# Substitutions in a minibinder against a NifB/NifX family protein

The target was the NifB/NifX family molybdenum-iron cluster-binding protein from Sulfuricurvum sp.

Target sequence: MIIAMPIRTSSLDAALAPLFGNAKFFAFATDATQIDVIKMEQLGGRDVARTLIANNVDVLITSHLGLNPFALLKSYGIKVYFAGEERLTISDALKLFYANELAEVTSDNFDSLLGEHDHHGETHGHSHSHGHTCCTQHSHA

Starting minibinder: SSGLSLSQQFDLMLMMKERRVRAMRDAGKSEAAVRAYQREFLKAFQAVWKLYLKERRAIARGKLPEQ

The two are predicted to dock like this:
């Protein structure tokens, strides 16, 4: 069994990253004591998911995952477990997984576990400051 | 061109790998044979992936047009 986790740093005791597609490192665990850390150079959840599938990953433990990467991973039989909203290390996440204390993400609970993380973070409607210059252009070719 | 994008090519490669693995197991091939195929697939995938990342970096630095 190969367990993948997005992580913040290259340390074997790194904290899990709050992101999936933009995580700079992934840990690949074959058990609680055999962990390889890989620098991910891919940007975006679909490309990361492709890498996990190509590396024959069986399980993903994450606190963030977009719907499209989730669907792709599921179609290849990769199980996804929700790491929660608290900061965990690799060892914390593995202990919880082997104790069956992490919730499996399914089509039924995806929105409740991960859905708000997909909506561009928390907002009150006016917390964004988009540069909305009205002067755009029919200056096209 | 009207050919497959690199994104579509990777999805096709992954799908064909999983179909091949399933077909090998359904035909009663050993797990050692399946793992040997998976290792060869991973080598081929990584070679193409390395070129893809090199191209994306070149685009990001403005050295190649976007495709």
């Amino acid at each position: 069994m190969i367990i993948a986790m997005p992580i913040r740093t290259s340390s074997l005791d790194a904290a899990l990253a709050p992101l999936f597609g933009n995580a700079k490192f992934f840990a690949f665990a074959t058990d609680a004591t055999q962990i390889d850390v890989i620098k991910m150079e891919q940007l975006g959840g679909r490309d990361v998911a492709r890498t996990l599938i190509a590396n024959n990953v069986d399980v993903l433990i994450t606190s963030h995952l977009g719907l499209n990467p989730f669907a792709l991973l599921k179609s290849y039989g990769i199980k996804v477990y929700f790491a929660g909203e608290e900061r965990l290390t690799i060892s914390d996440a593995l202990k919880l997984f082997y104790a069956n204390e992490l919730a499996e993400v399914t089509s039924d609970n995806f929105d409740s576990l991960l859905g708000e993380h997909d909506h561009h973070g928390e907002t009150h409607g006016h917390s964004h400051s988009h540069g909305h210059t009205c002067c755009t252009q029919h200056s096209h070719a | 061109s009207s050919g497959l994008s690199l994104s579509q090519q990777f999805d096709l490669m992954l799908m064909m790998k999983e179909r091949r693995v399933r077909a090998m197991r359904d035909a009663g091939k050993s797990e050692a044979a399946v793992r040997a195929y998976q290792r060869e697939f991973l080598k081929a995938f990584q070679a193409v992936w390395k070129l893809y990342l090199k191209e994306r970096r070149a685009i990001a630095r403005g050295k190649l047009p976007e495709q």

Every structure and every effect on binding described here was predicted by computation, and none was measured.

## Step 1: L14Q + R56A

L14, on the binder's first helix, lay against target R50, I53, A54 and Y76, while R56, on its second helix, only grazed target L43. The variant was predicted to bind more loosely than the starting design, which remained the incumbent.

It could not be placed reliably on the target. A polar amide may have been a poor match for the largely nonpolar patch under the leucine, although the effect of R56A could not be separated out.

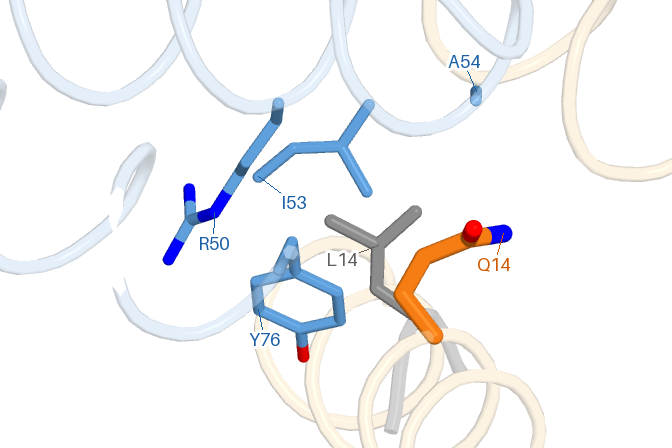
L14Q beside target R50, I53, A54 and Y76, with the old side chain in gray, the new one in orange and target residues in blue. Dashes in these pictures mark polar contacts in a single prediction; the discussion ignores those that don't recur across predictions.

## Step 2: W49F + R56K

Binder W49 rested against target D47, and binder R56 brushed target L43. With these substitutions, the modelled interaction was undermined, and neither was kept.

No dependable binding arrangement emerged. Phenylalanine offers no polar group to a neighbouring carboxylate, which was one possible cost, but the shorter lysine may also have contributed.

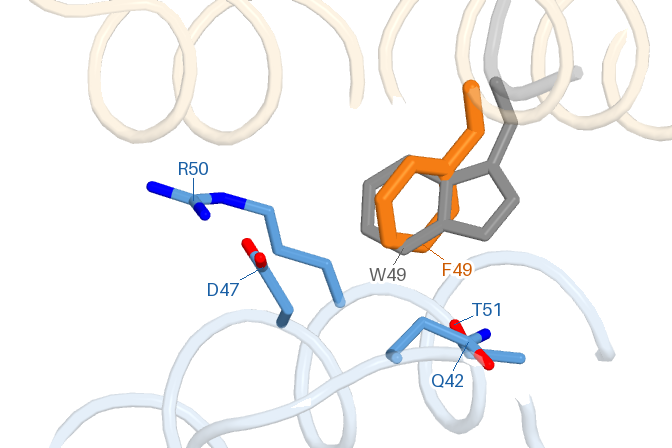
W49F, overlaid on the earlier design's pose, near target Q42, D47, R50 and T51.

## Step 3: D11Y

D11, on the binder's first helix, formed salt bridges with target R46 and R50. Versus the incumbent, the D11Y variant was predicted to be the weaker binder and was set aside.

Its position on the target was uncertain. Tyrosine put a large neutral ring in place of a compact negative charge, presumably giving up the attraction to the arginines.

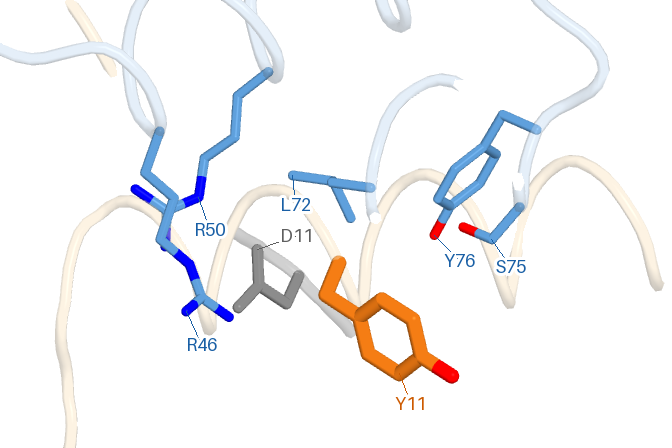
D11Y, overlaid on the earlier design's pose, near target R46, R50 and Y76.

## Step 4: Q38F + L42Y

On the binder's second helix, Q38 touched target N56, and L42 lay against target A54 and N55. The prediction for this pair was looser binding, so the incumbent stood.

The modelled complex was too uncertain to show new contacts. Aromatic rings may have been too bulky where the target's helix gave way to a loop, though either substitution could have been responsible.

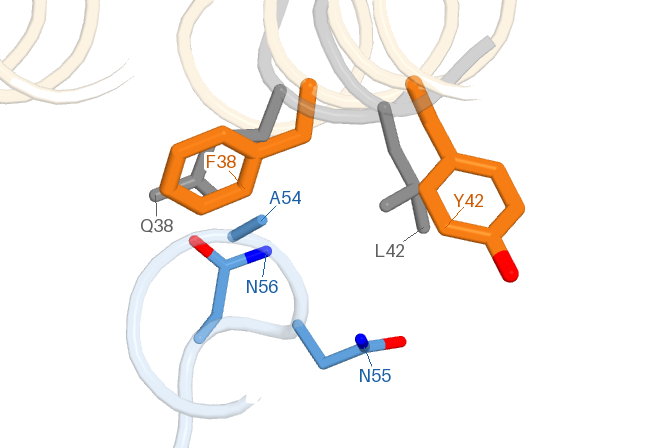
Q38F + L42Y, overlaid on the earlier design's pose, near target A54, N55 and N56.

## Step 5: D11R

This substitution reversed the charge of binder D11, the partner of target R46 and R50. Due to D11R, the computed interaction was weakened, and the aspartate stayed.

The variant had no well-defined placement. An arginine facing other arginines would be expected to turn attraction into repulsion.

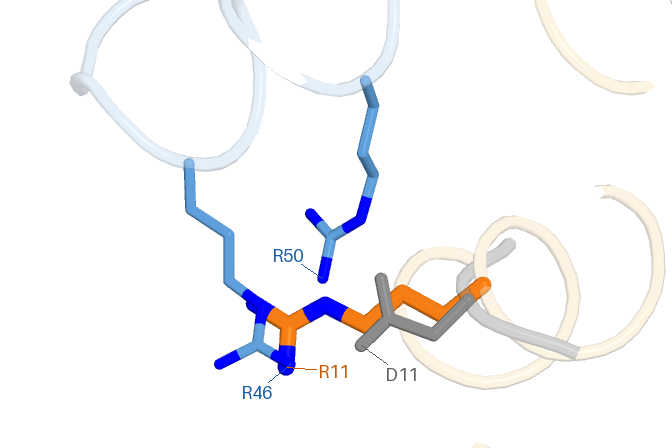
D11R, overlaid on the earlier design's pose, near target R46 and R50.

## Step 6: L14M + R57K

Binder L14 sat among target R50, I53, A54 and Y76, and binder R57 made a salt bridge with target E41. Against the incumbent, the variant was modelled as the weaker binder and was dropped.

No trustworthy contacts could be read. Both substitutions were conservative, yet methionine lacks leucine's branched shape and lysine lacks arginine's broad hydrogen-bonding end. Either difference might have mattered.

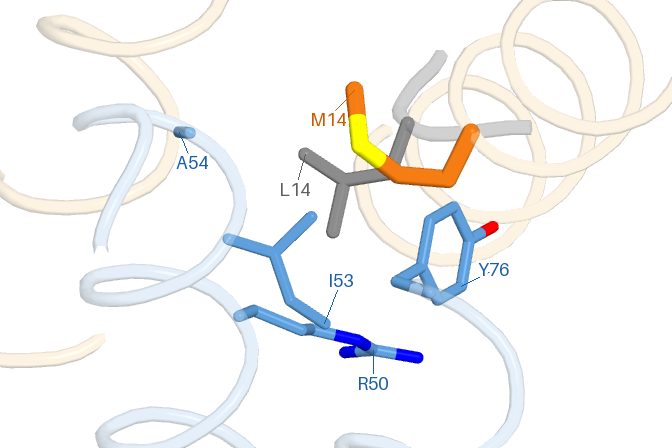
L14M beside target R50, I53, A54 and Y76.

## Step 7: D11Q

Glutamine replaced binder D11, which had paired with target R46 and R50. The predicted outcome was a looser binder, leaving the incumbent in place.

The binding geometry was unresolved. An aromatic, a positive and a neutral polar side chain had now all fared worse than aspartate, suggesting that the negative charge itself mattered here.

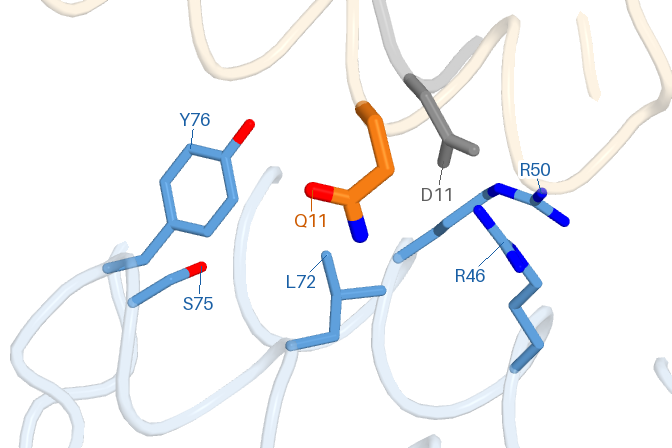
D11Q, overlaid on the earlier design's pose, near target R46, R50 and Y76.

## Step 8: W49H + L53V

On the binder's second helix, W49 leaned on target D47 and L53 on target E41. Together, the substitutions greatly reinforced the predicted interaction, and the variant became the incumbent.

H49 kept the contact with target D47 and added a hydrogen bond to it, while V53 touched target L43 as well as E41. Elsewhere, binder Q38 gained a hydrogen bond to target N56, and binder F45 met target T51. The smaller side chains may have let the whole helix settle more snugly, but neither substitution was tested alone.

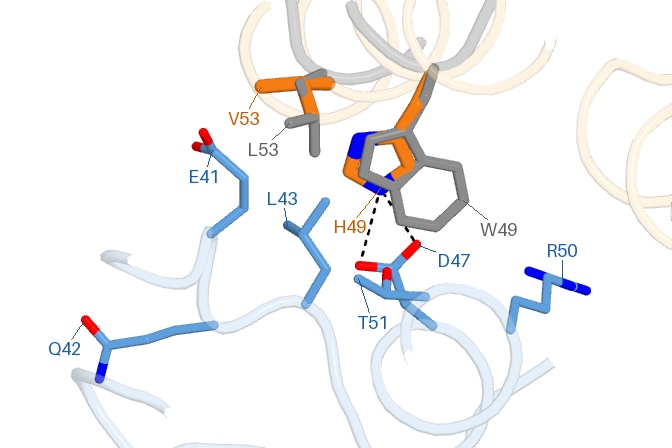
W49H + L53V beside target E41, L43, D47 and T51.

## Step 9: D26N

D26, on the binder's first helix, had no consistent contact with the target. Versus the incumbent, the D26N variant was predicted to bind about equally well, and it was not carried forward.

N26 likewise made no lasting contact. Removing a charge away from the interface probably changed little that the target could sense.

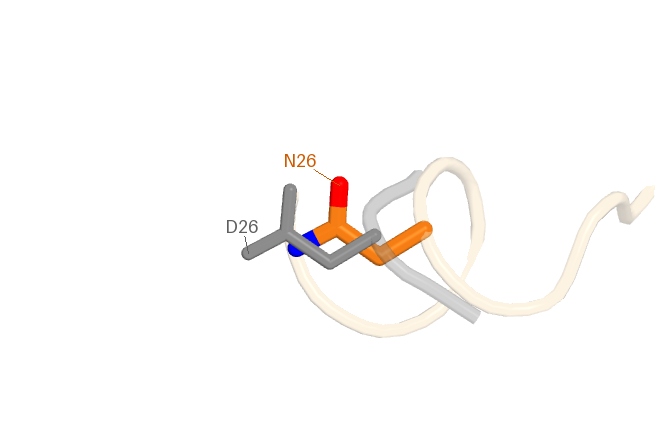
D26N, with no target residue near enough to be drawn.

## Step 10: K17I

Binder K17 donated hydrogen bonds to target N56 and to the backbone of target I53. The variant came out far looser than the incumbent in the prediction, so lysine was retained.

It found no convincing seat on the target. Isoleucine is shorter and its side chain has no donor, so it presumably could not replace those bonds near the end of the target's helix.

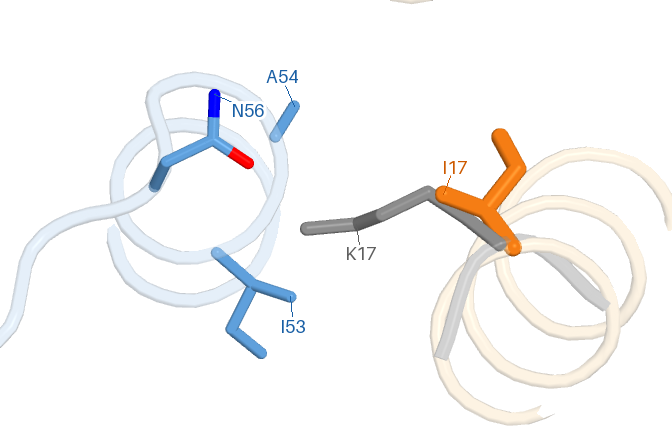
K17I, overlaid on the earlier design's pose, near target I53, A54 and N56.

## Step 11: K17M + L42M

Binder K17 hydrogen-bonded to target I53 and N56, and binder L42 covered target A54 and N55. Owing to this pair, the modelled interaction was severely undermined, and the incumbent held.

New contacts could not be assigned. Methionine approaches lysine's length without its amino group, so the result fitted a need for hydrogen bonding at binder position 17, although L42M may have shared the blame.

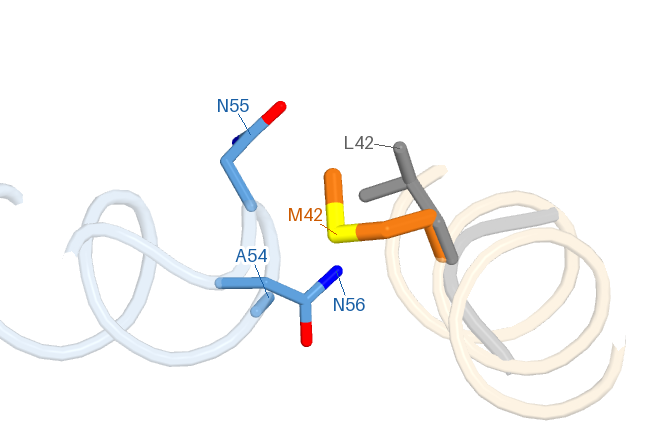
L42M, overlaid on the earlier design's pose, near target A54, N55 and N56.

## Step 12: L14F

Phenylalanine replaced binder L14, which nestled among target R50, I53, A54 and Y76. Compared with the incumbent, the variant was expected to be much the weaker binder and was discarded.

Its docking was unreliable. Since the position stayed hydrophobic, size and shape were the likelier problem: a rigid ring may not have fitted a space that suited leucine. The earlier glutamine and methionine variants were also consistent with a close fit.

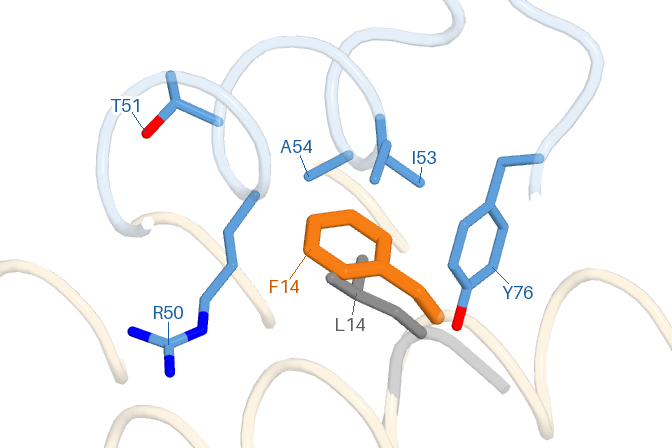
L14F, overlaid on the earlier design's pose, near target R50, I53, A54 and Y76.

## Step 13: S7D

S7, early in the binder's first helix, made a hydrogen bond to target R50. The predicted outcome of S7D was tighter binding, and it joined W49H + L53V in the incumbent.

D7 formed a salt bridge with target R50, lay against it and also engaged it through a backbone hydrogen bond. The gain probably came from giving this arginine a charged partner in addition to binder D11.

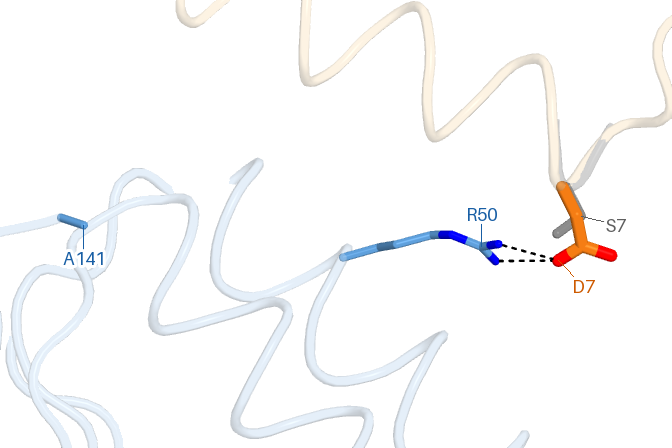
S7D beside target R50 and A141.

## Step 14: F41L

F41, on the binder's second helix, pressed against target A54. Due to F41L, the computed interaction was greatly weakened, and phenylalanine was kept.

The variant lacked a credible bound arrangement. Alanine presents only a methyl group, so the binder may have needed a broad ring to cover it. The ring could also have supported the packing between the binder's own helices.

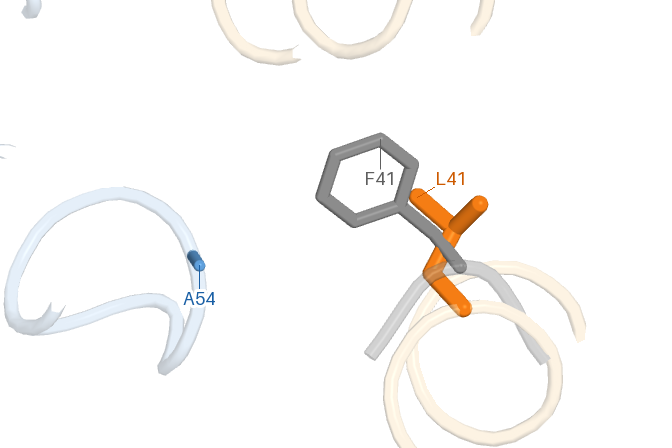
F41L, overlaid on the earlier design's pose, near target A54.

## Step 15: D11Y + L42W

Binder D11 bridged target R46 and R50, while binder L42 contacted target A54 and N55. Versus the incumbent, the variant was predicted to be a far weaker binder and was not adopted.

Its contacts could not be established. D11Y alone had already been unfavorable in the starting design, so the lost charge was a likely contributor. Whether the bulky tryptophan added to the damage remained unknown.

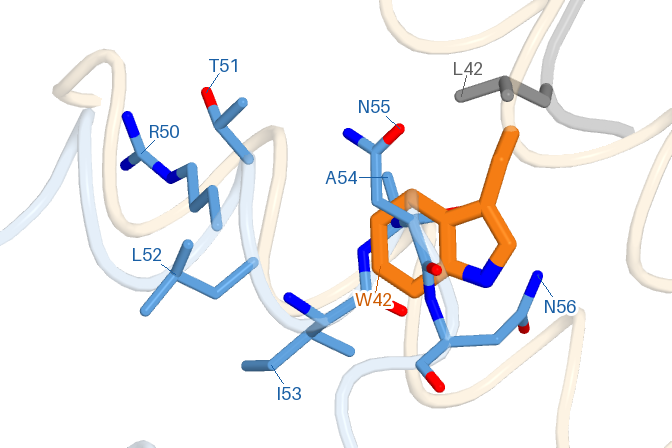
L42W, overlaid on the earlier design's pose, near target I53, A54, N55 and N56.

## Step 16: F10Q + L42Q

Binder F10 lay along target R50, and binder L42 against target A54 and N55. Binding was computed to be far looser with the glutamines, and the incumbent was unchanged.

The complex was poorly defined. Burying an amide is costly unless it finds hydrogen-bond partners, so polarity at either packing position could have explained the loss.

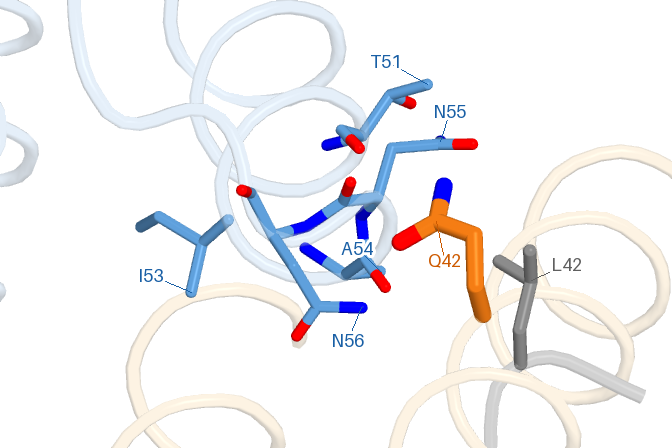
L42Q, overlaid on the earlier design's pose, near target A54, N55 and N56.

## Step 17: D7S + A44R

Binder D7 held target R50 through a salt bridge, packing and a backbone hydrogen bond, whereas binder A44 had no regular target partner. With this pair, the predicted interaction was undermined, so D7 and A44 stayed.

S7 retained only a hydrogen bond to target R50, R44 found no stable contact, and binder V53 lost touch with target L43. As the result mirrored step 13, the missing salt bridge was the likelier cause, though an effect of A44R was not excluded.

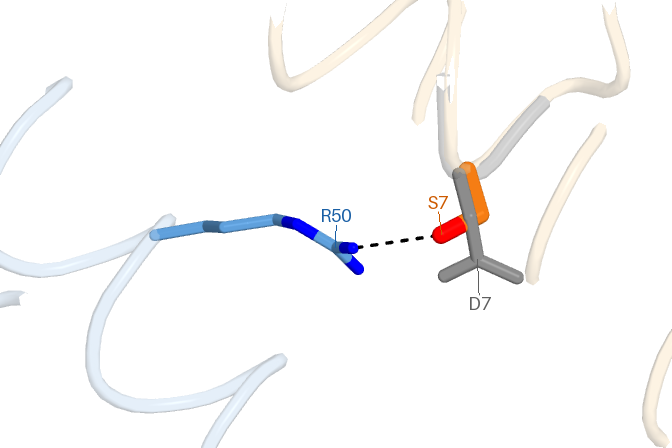
D7S beside target R50.

## Step 18: H49Y

Binder H49 sat against target D47 and hydrogen-bonded to it. Relative to the incumbent, the H49Y variant was modelled as much the weaker binder, and histidine remained.

Y49 touched target E41 instead, and binder F45 lost contact with target T51. Binder Y52 gained a hydrogen bond to target D47, but binder D7 now lay close to that same negative charge. The larger ring may have shifted the interface, which supported the idea that target D47 was best met by a compact donor at binder position 49.

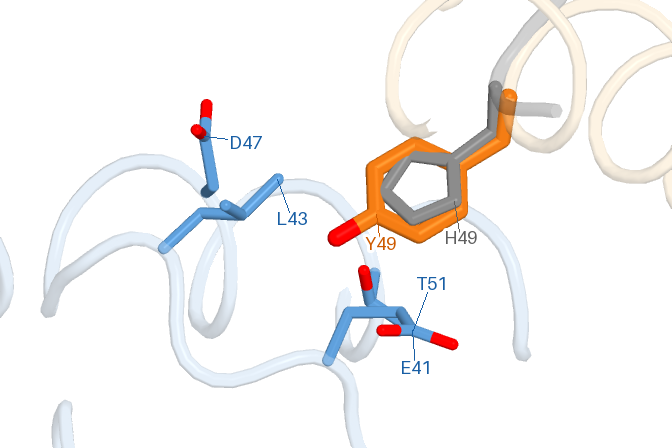
H49Y beside target E41, L43, D47 and T51.

## Step 19: F10L

F10, on the binder's first helix, rested on target R50. The prediction for F10L was tighter binding, and the variant became the incumbent.

L10 still lay against target R50, and binder Y52 gained a hydrogen bond to that arginine. Packing was lost between binder D7 and target R50, and between binder F45 and target T51. A smaller nonpolar neighbour may have let the arginine sit more favorably, but these mixed changes did not fully explain the gain.

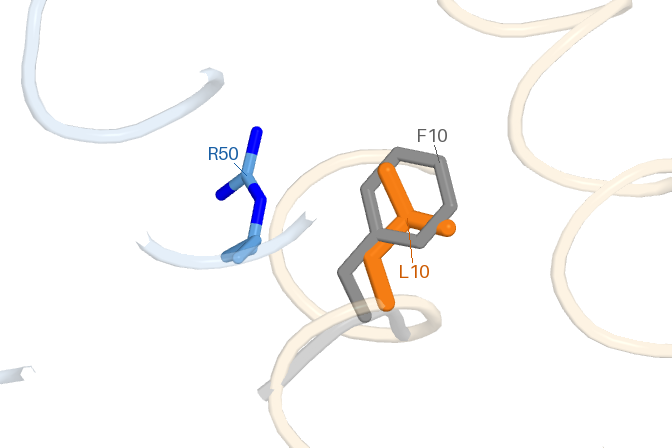
F10L beside target R50.

## The resulting design and what the target favored

The best design of the series carried S7D + F10L + W49H + L53V. It was predicted to bind far better than the starting design, with a confidently modelled interface.

Final sequence: SSGLSLDQQLDLMLMMKERRVRAMRDAGKSEAAVRAYQREFLKAFQAVHKLYVKERRAIARGKLPEQ

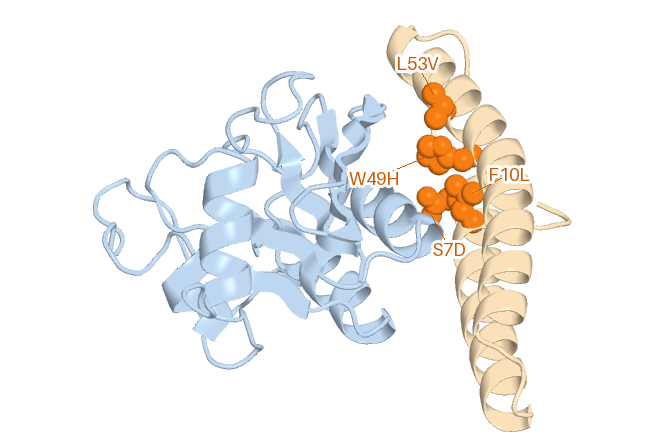
The whole final complex, with the target in pale blue, the binder in pale orange and the side chains that differ from the start as orange spheres.

On the binder's first helix, the predictions favored negative charge facing the target's arginines: D7 for target R50, and D11 for target R46 and R50. They preferred leucine to phenylalanine at binder positions 10 and 14, the former beside target R50 and the latter among target R50, I53, A54 and Y76. Binder K17 supplied a long hydrogen-bond donor for target N56 and the I53 backbone.

On the second helix, they favored the aromatic F41 over target A54 and the compact donor H49 at target D47, together with the small V53 against target E41 and L43. Binder Q38, L42 and R57 were best left alone, though they were only changed in pairs. Binder M15, E18, F45 and Y52 also touched the target but were never varied.

The predictions argued against removing or reversing the binder's negative charge near target R46 and R50, making binder position 17 nonpolar, placing a larger ring at positions 14 or 49, and trimming F41 to leucine.